The target was arsenate reductase from Streptomyces.

Target sequence: MEIWINPACSKCRSALTLLDAEGADYTVRRYLEDVPSQGEIREVLERLGLEPWDITRTGEAAAGELGLKEWPRDAGSRERWIAALAEHPELIQRPIITAEDGTAVVARSEDAVRDALSRQTPDA

Starting antibody Fv, numbered sequentially along each chain: VH: EVQLVESGGGLVQPGGSLRLSCAASGFTSSYFPMHWVRQAPGKGLEWVASIDLYKGTTYYADSVKGRFTISADTSKNTAYLQMNSLRAEDTAVYYCAREGRVGEFIEIAYWGQGTLVTVSS VL: DIQMTQSPSSLSASVGDRVTITCRASQSIYRRLAWYQQKPGKAPKLLIYSASNLQSGVPSRFSGSRSGTDFTLTISSLQPEDFATYYCQQSRSYPWTFGQGTKVEIK

Here is the predicted structure of the unmutated complex.
Amino acid sequence: MEIWINPACSKCRSALTLLDAEGADYTVRRYLEDVPSQGEIREVLERLGLEPWDITRTGEAAAGELGLKEWPRDAGSRERWIAALAEHPELIQRPIITAEDGTAVVARSEDAVRDALSRQTPDA
Amino acid sequence: EVQLVESGGGLVQPGGSLRLSCAASGFTSSYFPMHWVRQAPGKGLEWVASIDLYKGTTYYADSVKGRFTISADTSKNTAYLQMNSLRAEDTAVYYCAREGRVGEFIEIAYWGQGTLVTVSS
Amino acid sequence: DIQMTQSPSSLSASVGDRVTITCRASQSIYRRLAWYQQKPGKAPKLLIYSASNLQSGVPSRFSGSRSGTDFTLTISSLQPEDFATYYCQQSRSYPWTFGQGTKVEIK
Repeated sequence: MEIWINPACSKCRSALTLLDAEGADYTVRRYLEDVPSQGEIREVLERLGLEPWDITRTGEAAAGELGLKEWPRDAGSRERWIAALAEHPELIQRPIITAEDGTAVVARSEDAVRDALSRQTPDA
Repeated sequence: EVQLVESGGGLVQPGGSLRLSCAASGFTSSYFPMHWVRQAPGKGLEWVASIDLYKGTTYYADSVKGRFTISADTSKNTAYLQMNSLRAEDTAVYYCAREGRVGEFIEIAYWGQGTLVTVSS
Repeated sequence: DIQMTQSPSSLSASVGDRVTITCRASQSIYRRLAWYQQKPGKAPKLLIYSASNLQSGVPSRFSGSRSGTDFTLTISSLQPEDFATYYCQQSRSYPWTFGQGTKVEIK
């Protein structure tokens, strides 16, 4: 289990508190410091089953400067959106948890964190 | 747009073998797990097998362990169920199912039409 | 293994009736519970996911709730198209298990 964290984000802190209370083994990625590549973002989107605009924080200054609200949201524009997220990682919605089964979730609620926990390899 | 199509069902004698296929199309992700669920005539739903497409980890119901093998070919977007040592109690409609994004969660959202397997002498 | 005990196994109801179907898990499954509707000759259809969330395109007369390990599917006002068999299913741990099903028939 890996979790993409901004420590200043209350949803990130709530997710970590829940994971710790459940005794989960996880690794942390501080994605604003250890910035994901376009390839890593593309893979995470596939694990999420989402498009890049689905995980873009349009309230960030970078979103306004780029005019993201006016960008097309179609297959032809997908790589342009991914490039923007890689260049401006503050645009990435967080936290993101990648489960052991290779799926991922944007874990902004207790239920979403518990969904990711349920996808861990069971004790055998 | 999203489709799951099963094939390979039919009539087979006890002790025989069949291979079921599930062709997936219209999916934007290759990571969501695939499942086989069966339903005997007039009976309820029974989970049979699952495969995750990241590590290739497989899971089986106790009733089929050692006899059935689930596999996947991600280059063809196809899952398989190899059924060996078939018994009369394996007679059922076999559904292919796949998980997808549903709100904040991943749930079984896609089902095929089912393929009938009849095990009879 | 987690057993799902679903009740009743069948019921007869009239259009407009309030229908309640229950499932009990043999141990905690959190909210890893889905409800499916199945009509004869058709594949199951997802109605409710994560115990209480309505799938897109499902009428608002369907609702789900959880109290501990007890889960409830409610149809507030039964319609002619709701005569079907309903299944609960846990996805907390393998083996995944279904309830036995509840057949809802017209009275």

All structures and changes in binding described here were predicted, not measured.

Trial 1 combined heavy P33R in CDR-H1 with light Y30F in CDR-L1, and according to the model the pair likely enhanced binding. Heavy P33 had only grazed the target, whereas the arginine formed a salt bridge with target D101, perhaps outweighing its closeness to the like-charged target R119. Light F30 lay against target R114 as the tyrosine had. Neither substitution was tested alone, and both entered the running best.

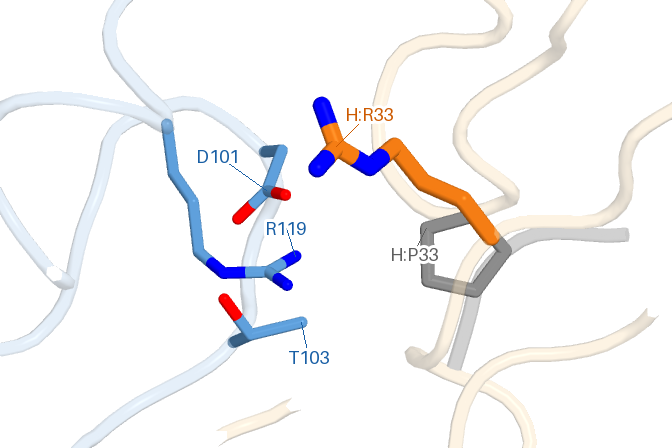
Heavy P33R near target D101, T103 and R119, with the old side chain gray, the new one orange and the target's residues blue. In every panel, a dashed line is a polar contact in that particular model; the description keeps to bonds found in a majority of the models.

In trial 2, heavy K55P in CDR-H2 and heavy E99Q in CDR-H3 were expected to lower affinity sharply. The variant could not be placed reliably on the target. Heavy E99 had formed a salt bridge with target R119, which neutral glutamine cannot do. Heavy K55 had only brushed target E100, though proline may have distorted its loop. Both were dropped.

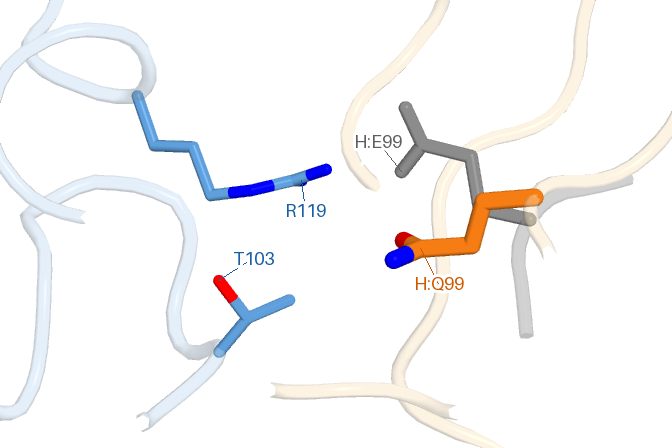
Heavy E99Q, overlaid on the earlier pose, with target T103 and R119.

In trial 3, the heavy D52E variant's predicted affinity increased. This CDR-H2 residue rested against target D101 before and after, but the longer glutamate brought like charges close, and heavy I106 lost a backbone hydrogen bond to target D115. The contacts did not explain the gain. The substitution joined the running best.

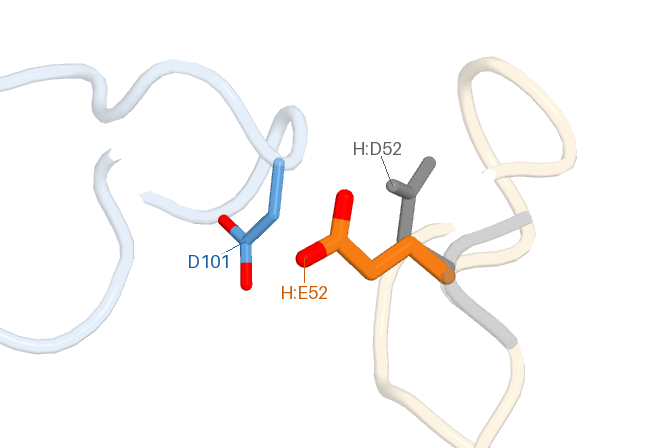
Heavy D52E beside target D101.

Trial 4 placed heavy E104W and I106S in CDR-H3, which the model suggested greatly diminished binding. No dependable pose emerged. Heavy E104 had hydrogen-bonded to target S109, and heavy I106 had nestled against target T103 and R119. Bulky tryptophan may have fitted poorly, while serine offered little nonpolar surface for packing. The running best stood.

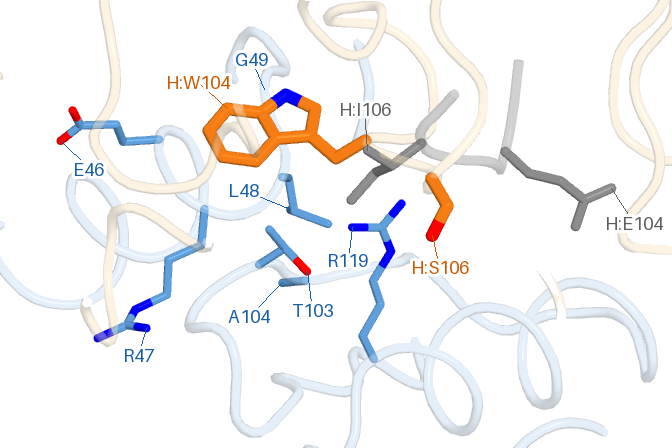
Heavy E104W and I106S, overlaid on the earlier pose, with target residues including L48, T103 and R119.

In trial 5, heavy Y31W in CDR-H1 was expected to lower affinity. The tyrosine had hydrogen-bonded to target E43 and lain against target E46, R47 and G102. Tryptophan bonded to E46 instead and lost E43 and G102, suggesting that the reach of the tyrosine hydroxyl suited this helix better than a larger ring. Tyrosine was retained.

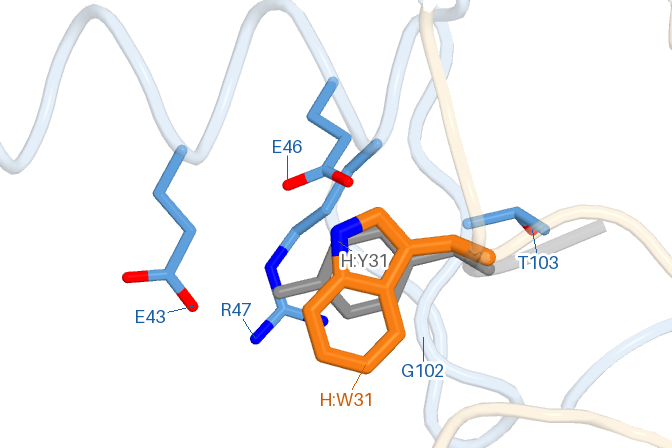
Heavy Y31W among target E43, E46, R47 and G102.

In trial 6, the computed affinity of the heavy S29N, Y31D and F32D variant fell steeply, and its placement was uncertain. Heavy S29 had bonded to the backbone of target E46, and heavy F32 had covered target L48, G49 and T103. Replacing two rings with aspartates probably removed packing and put negative charge near target E43 and E46. None was kept.

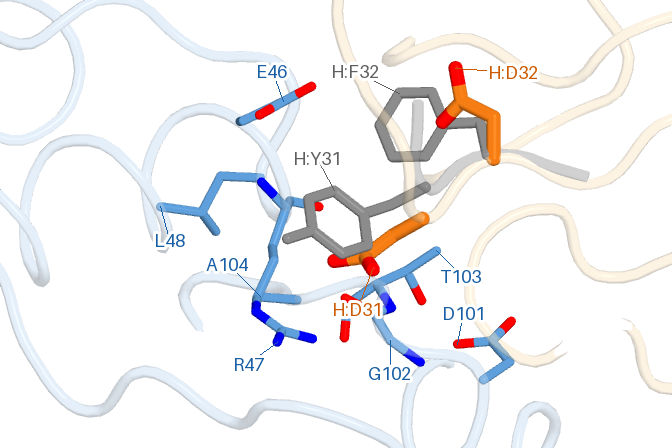
Heavy Y31D and F32D, overlaid on the earlier pose, with target E46, R47, L48 and T103.

Trial 7 paired heavy S29E with Y31N, and by the model's account binding was likely much weaker. No reliable complex was obtained. Glutamate may have been repelled by target E46, whose backbone the serine had bound, and asparagine was probably too short to reproduce the tyrosine's contacts. The pair was discarded.

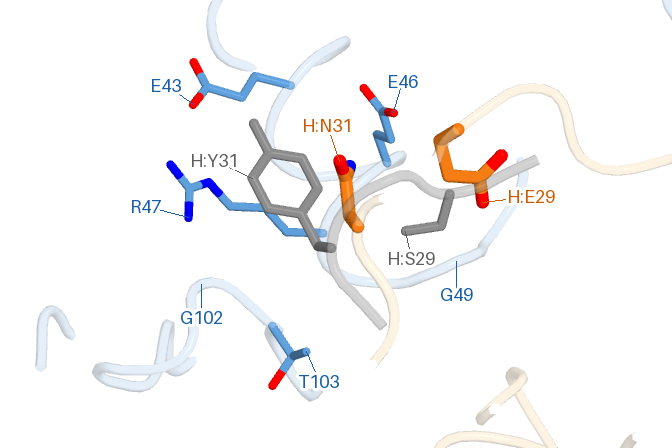
Heavy Y31N and S29E, overlaid on the earlier pose, with target E43, E46 and R47.

In trial 8, heavy S29Y and Y31N, with light S50K in CDR-L2, were expected to reduce affinity greatly. The pose was again unresolved. The heavy Y31 ring was missing once more, and a ring at heavy position 29 may have crowded target E46. Light S50 had scarcely reached target D111, and the lysine's role was unclear. The running best was unchanged.

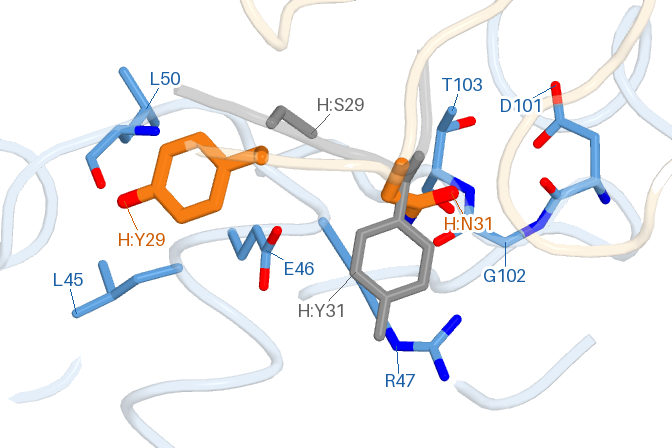
Heavy Y31N and S29Y, overlaid on the earlier pose, with target L45, E46, R47 and G102.

In trial 9, heavy Y31W came with Y59L in CDR-H2, and modelled affinity decreased markedly. Tryptophan again exchanged target E43 for E46 as its hydrogen-bond partner. Leucine settled against target P122, which heavy Y59 had only skimmed, but heavy S30 lost its bonds to target E46 and heavy F32 left target L48. Leucine thus appeared to deepen the loss seen with Y31W alone. Neither was retained.

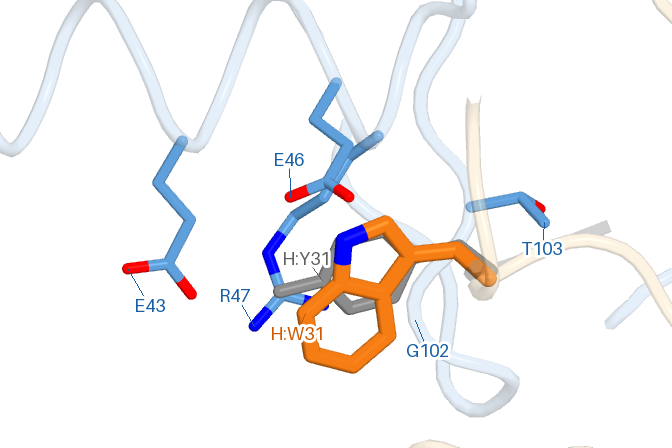
Heavy Y31W with target E43, E46, R47 and T103.

Trial 10 tested heavy F32L alone, and the model indicated a large loss of binding. The phenylalanine had spanned target L48, G49 and T103, whereas leucine hardly reached T103. Heavy I106 also lost its backbone bond to target R119. Hydrophobicity alone seemed insufficient without the broad, flat ring, and phenylalanine stayed.

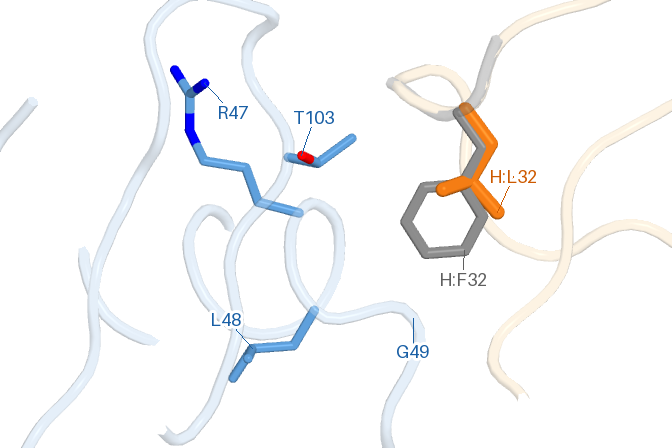
Heavy F32L facing target R47, L48, G49 and T103.

In trial 11, heavy A109P in CDR-H3 was expected to raise affinity. Neither residue made lasting contact with the target. However, the backbone hydrogen bond of heavy I106 moved from target R119 to D115, and light R32 no longer sat near the like-charged target R119. Proline may have acted indirectly by restricting the loop's shape. It was carried forward.

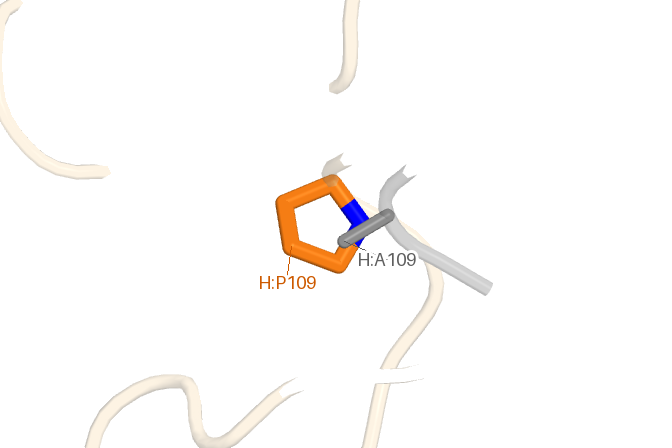
Heavy A109P, with no target residue near enough to draw.

In trial 12, the heavy F32A, E52R and E104D variant's predicted affinity dropped sharply. Alanine lost the ring's packing, and the shorter aspartate lost the bond to target S109. In a shifted pose, heavy R52 formed a salt bridge with target E46 but approached the positive target R47, while heavy S29, S30 and Y31 lost hydrogen bonds. New ion pairing apparently could not compensate, and the variant was set aside.

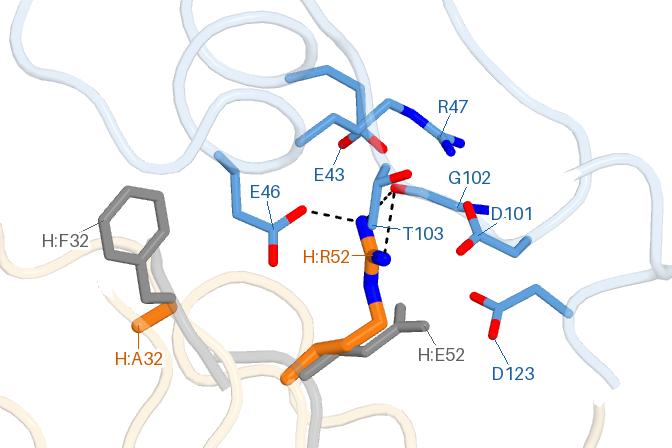
Heavy E52R and F32A, with the old binder overlaid on the new pose, near target E46, R47, D101 and T103.

Trial 13 combined heavy E52N and Y54H in CDR-H2 with F105M in CDR-H3, which the model judged likely to enhance binding. Asparagine replaced the like-charge pairing with a hydrogen bond to the backbone of target D101. Histidine gave up the tyrosine's packing against target D101 and G102, while methionine preserved contact with target D111 and D115. Relief of repulsion was plausible but not isolated. All three entered the running best.

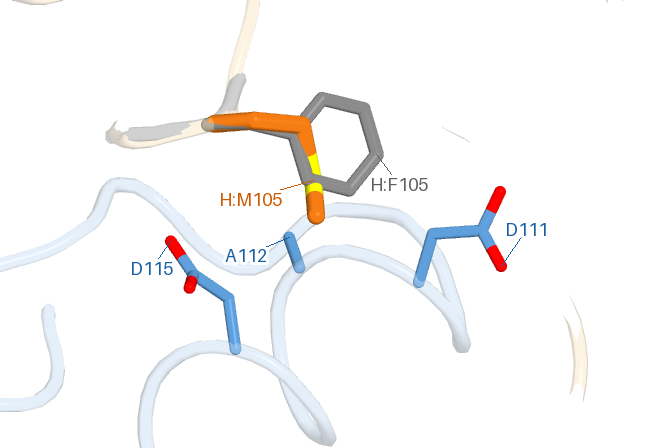
Heavy F105M beside target D111, A112 and D115.

In trial 14, heavy K55R and light R31W in CDR-L1 were expected to lower affinity substantially. Heavy R55 kept the lysine's bond to the backbone of target E100. Light W31 still touched target D111 but could not keep the salt bridge, possibly the greater cost. The pose also shifted, and light F30 left target R114. Both substitutions were dropped.

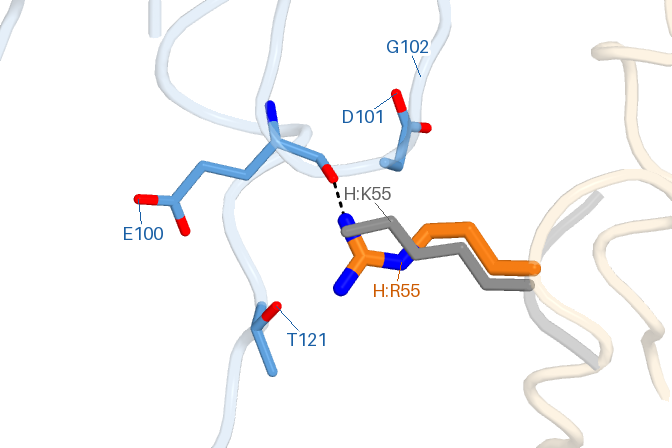
Heavy K55R near target E100, D101, G102 and T121.

In trial 15, the heavy F32I and R101D variant's computed affinity decreased greatly, and no trustworthy pose was found. Heavy R101 in CDR-H3 had hydrogen-bonded to the backbones of target L48 and A104 and leaned on target L50. Aspartate could not donate such bonds, and isoleucine, like leucine, lacked the ring. Either could have been responsible, and the running best held.

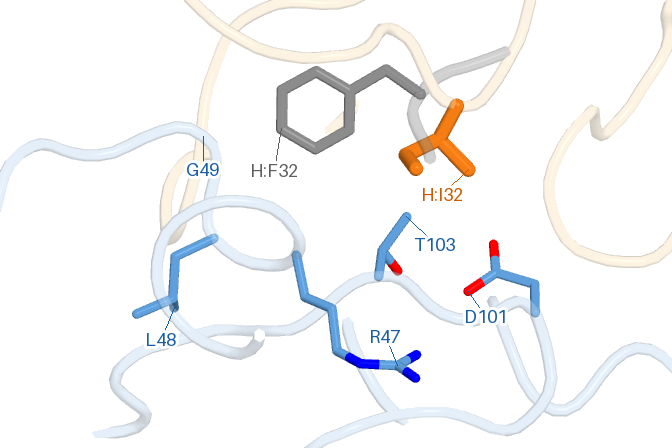
Heavy F32I, overlaid on the earlier pose, with target L48, G49 and T103.

Trial 16 introduced heavy Y31H and E99Q with light R92D in CDR-L3, and in the model binding likely weakened severely. The binder's placement was unreliable. Histidine probably fell short of target E43, and glutamine removed the charge that had paired with target R119. Light R92 had made no consistent target contact. None was carried forward.

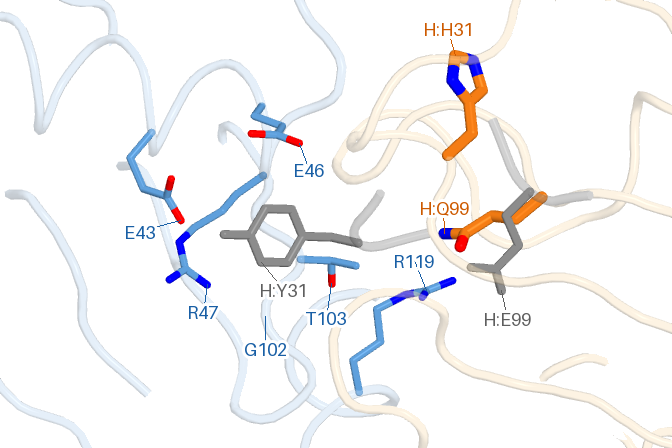
Heavy Y31H and E99Q, overlaid on the earlier pose, with target E43, E46, R47 and R119.

The overall best was the design from trial 13, predicted to bind far better than the start, with a confidently modelled interface. It carried heavy P33R, D52N (by way of glutamate), Y54H, F105M and A109P, plus light Y30F.

Final sequence: VH: EVQLVESGGGLVQPGGSLRLSCAASGFTSSYFRMHWVRQAPGKGLEWVASINLHKGTTYYADSVKGRFTISADTSKNTAYLQMNSLRAEDTAVYYCAREGRVGEMIEIPYWGQGTLVTVSS VL: DIQMTQSPSSLSASVGDRVTITCRASQSIFRRLAWYQQKPGKAPKLLIYSASNLQSGVPSRFSGSRSGTDFTLTISSLQPEDFATYYCQQSRSYPWTFGQGTKVEIK

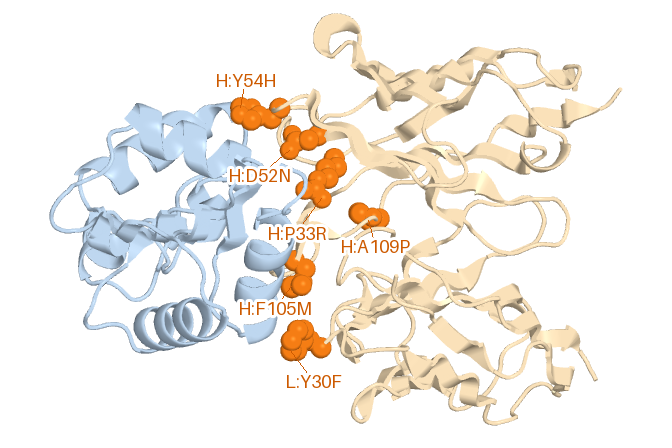
The whole final complex, with the target pale blue, the binder pale orange and side chains that differ from the start as orange spheres.

For this target, the predictions favored tyrosine at heavy 31, reaching target E43, and phenylalanine at heavy 32, covering target L48, G49 and T103. Single substitutions supported both, as well as proline at heavy 109, away from the contacts. Around these, the favored design paired charges: heavy R33 with target D101, heavy E99 with target R119, and light R31 and R32 with target D111 and D115. It also used hydrogen bonds from heavy S29, N52 and R101 to the target backbone and from heavy E104 to target S109, with nonpolar packing from heavy M105 and I106. Those preferences were less certain, resting on combined substitutions or modelled contacts alone. The predictions disfavored every replacement tried for heavy Y31 or F32, along with combinations that put acids into CDR-H1 or removed the charge of heavy E99 or light R31.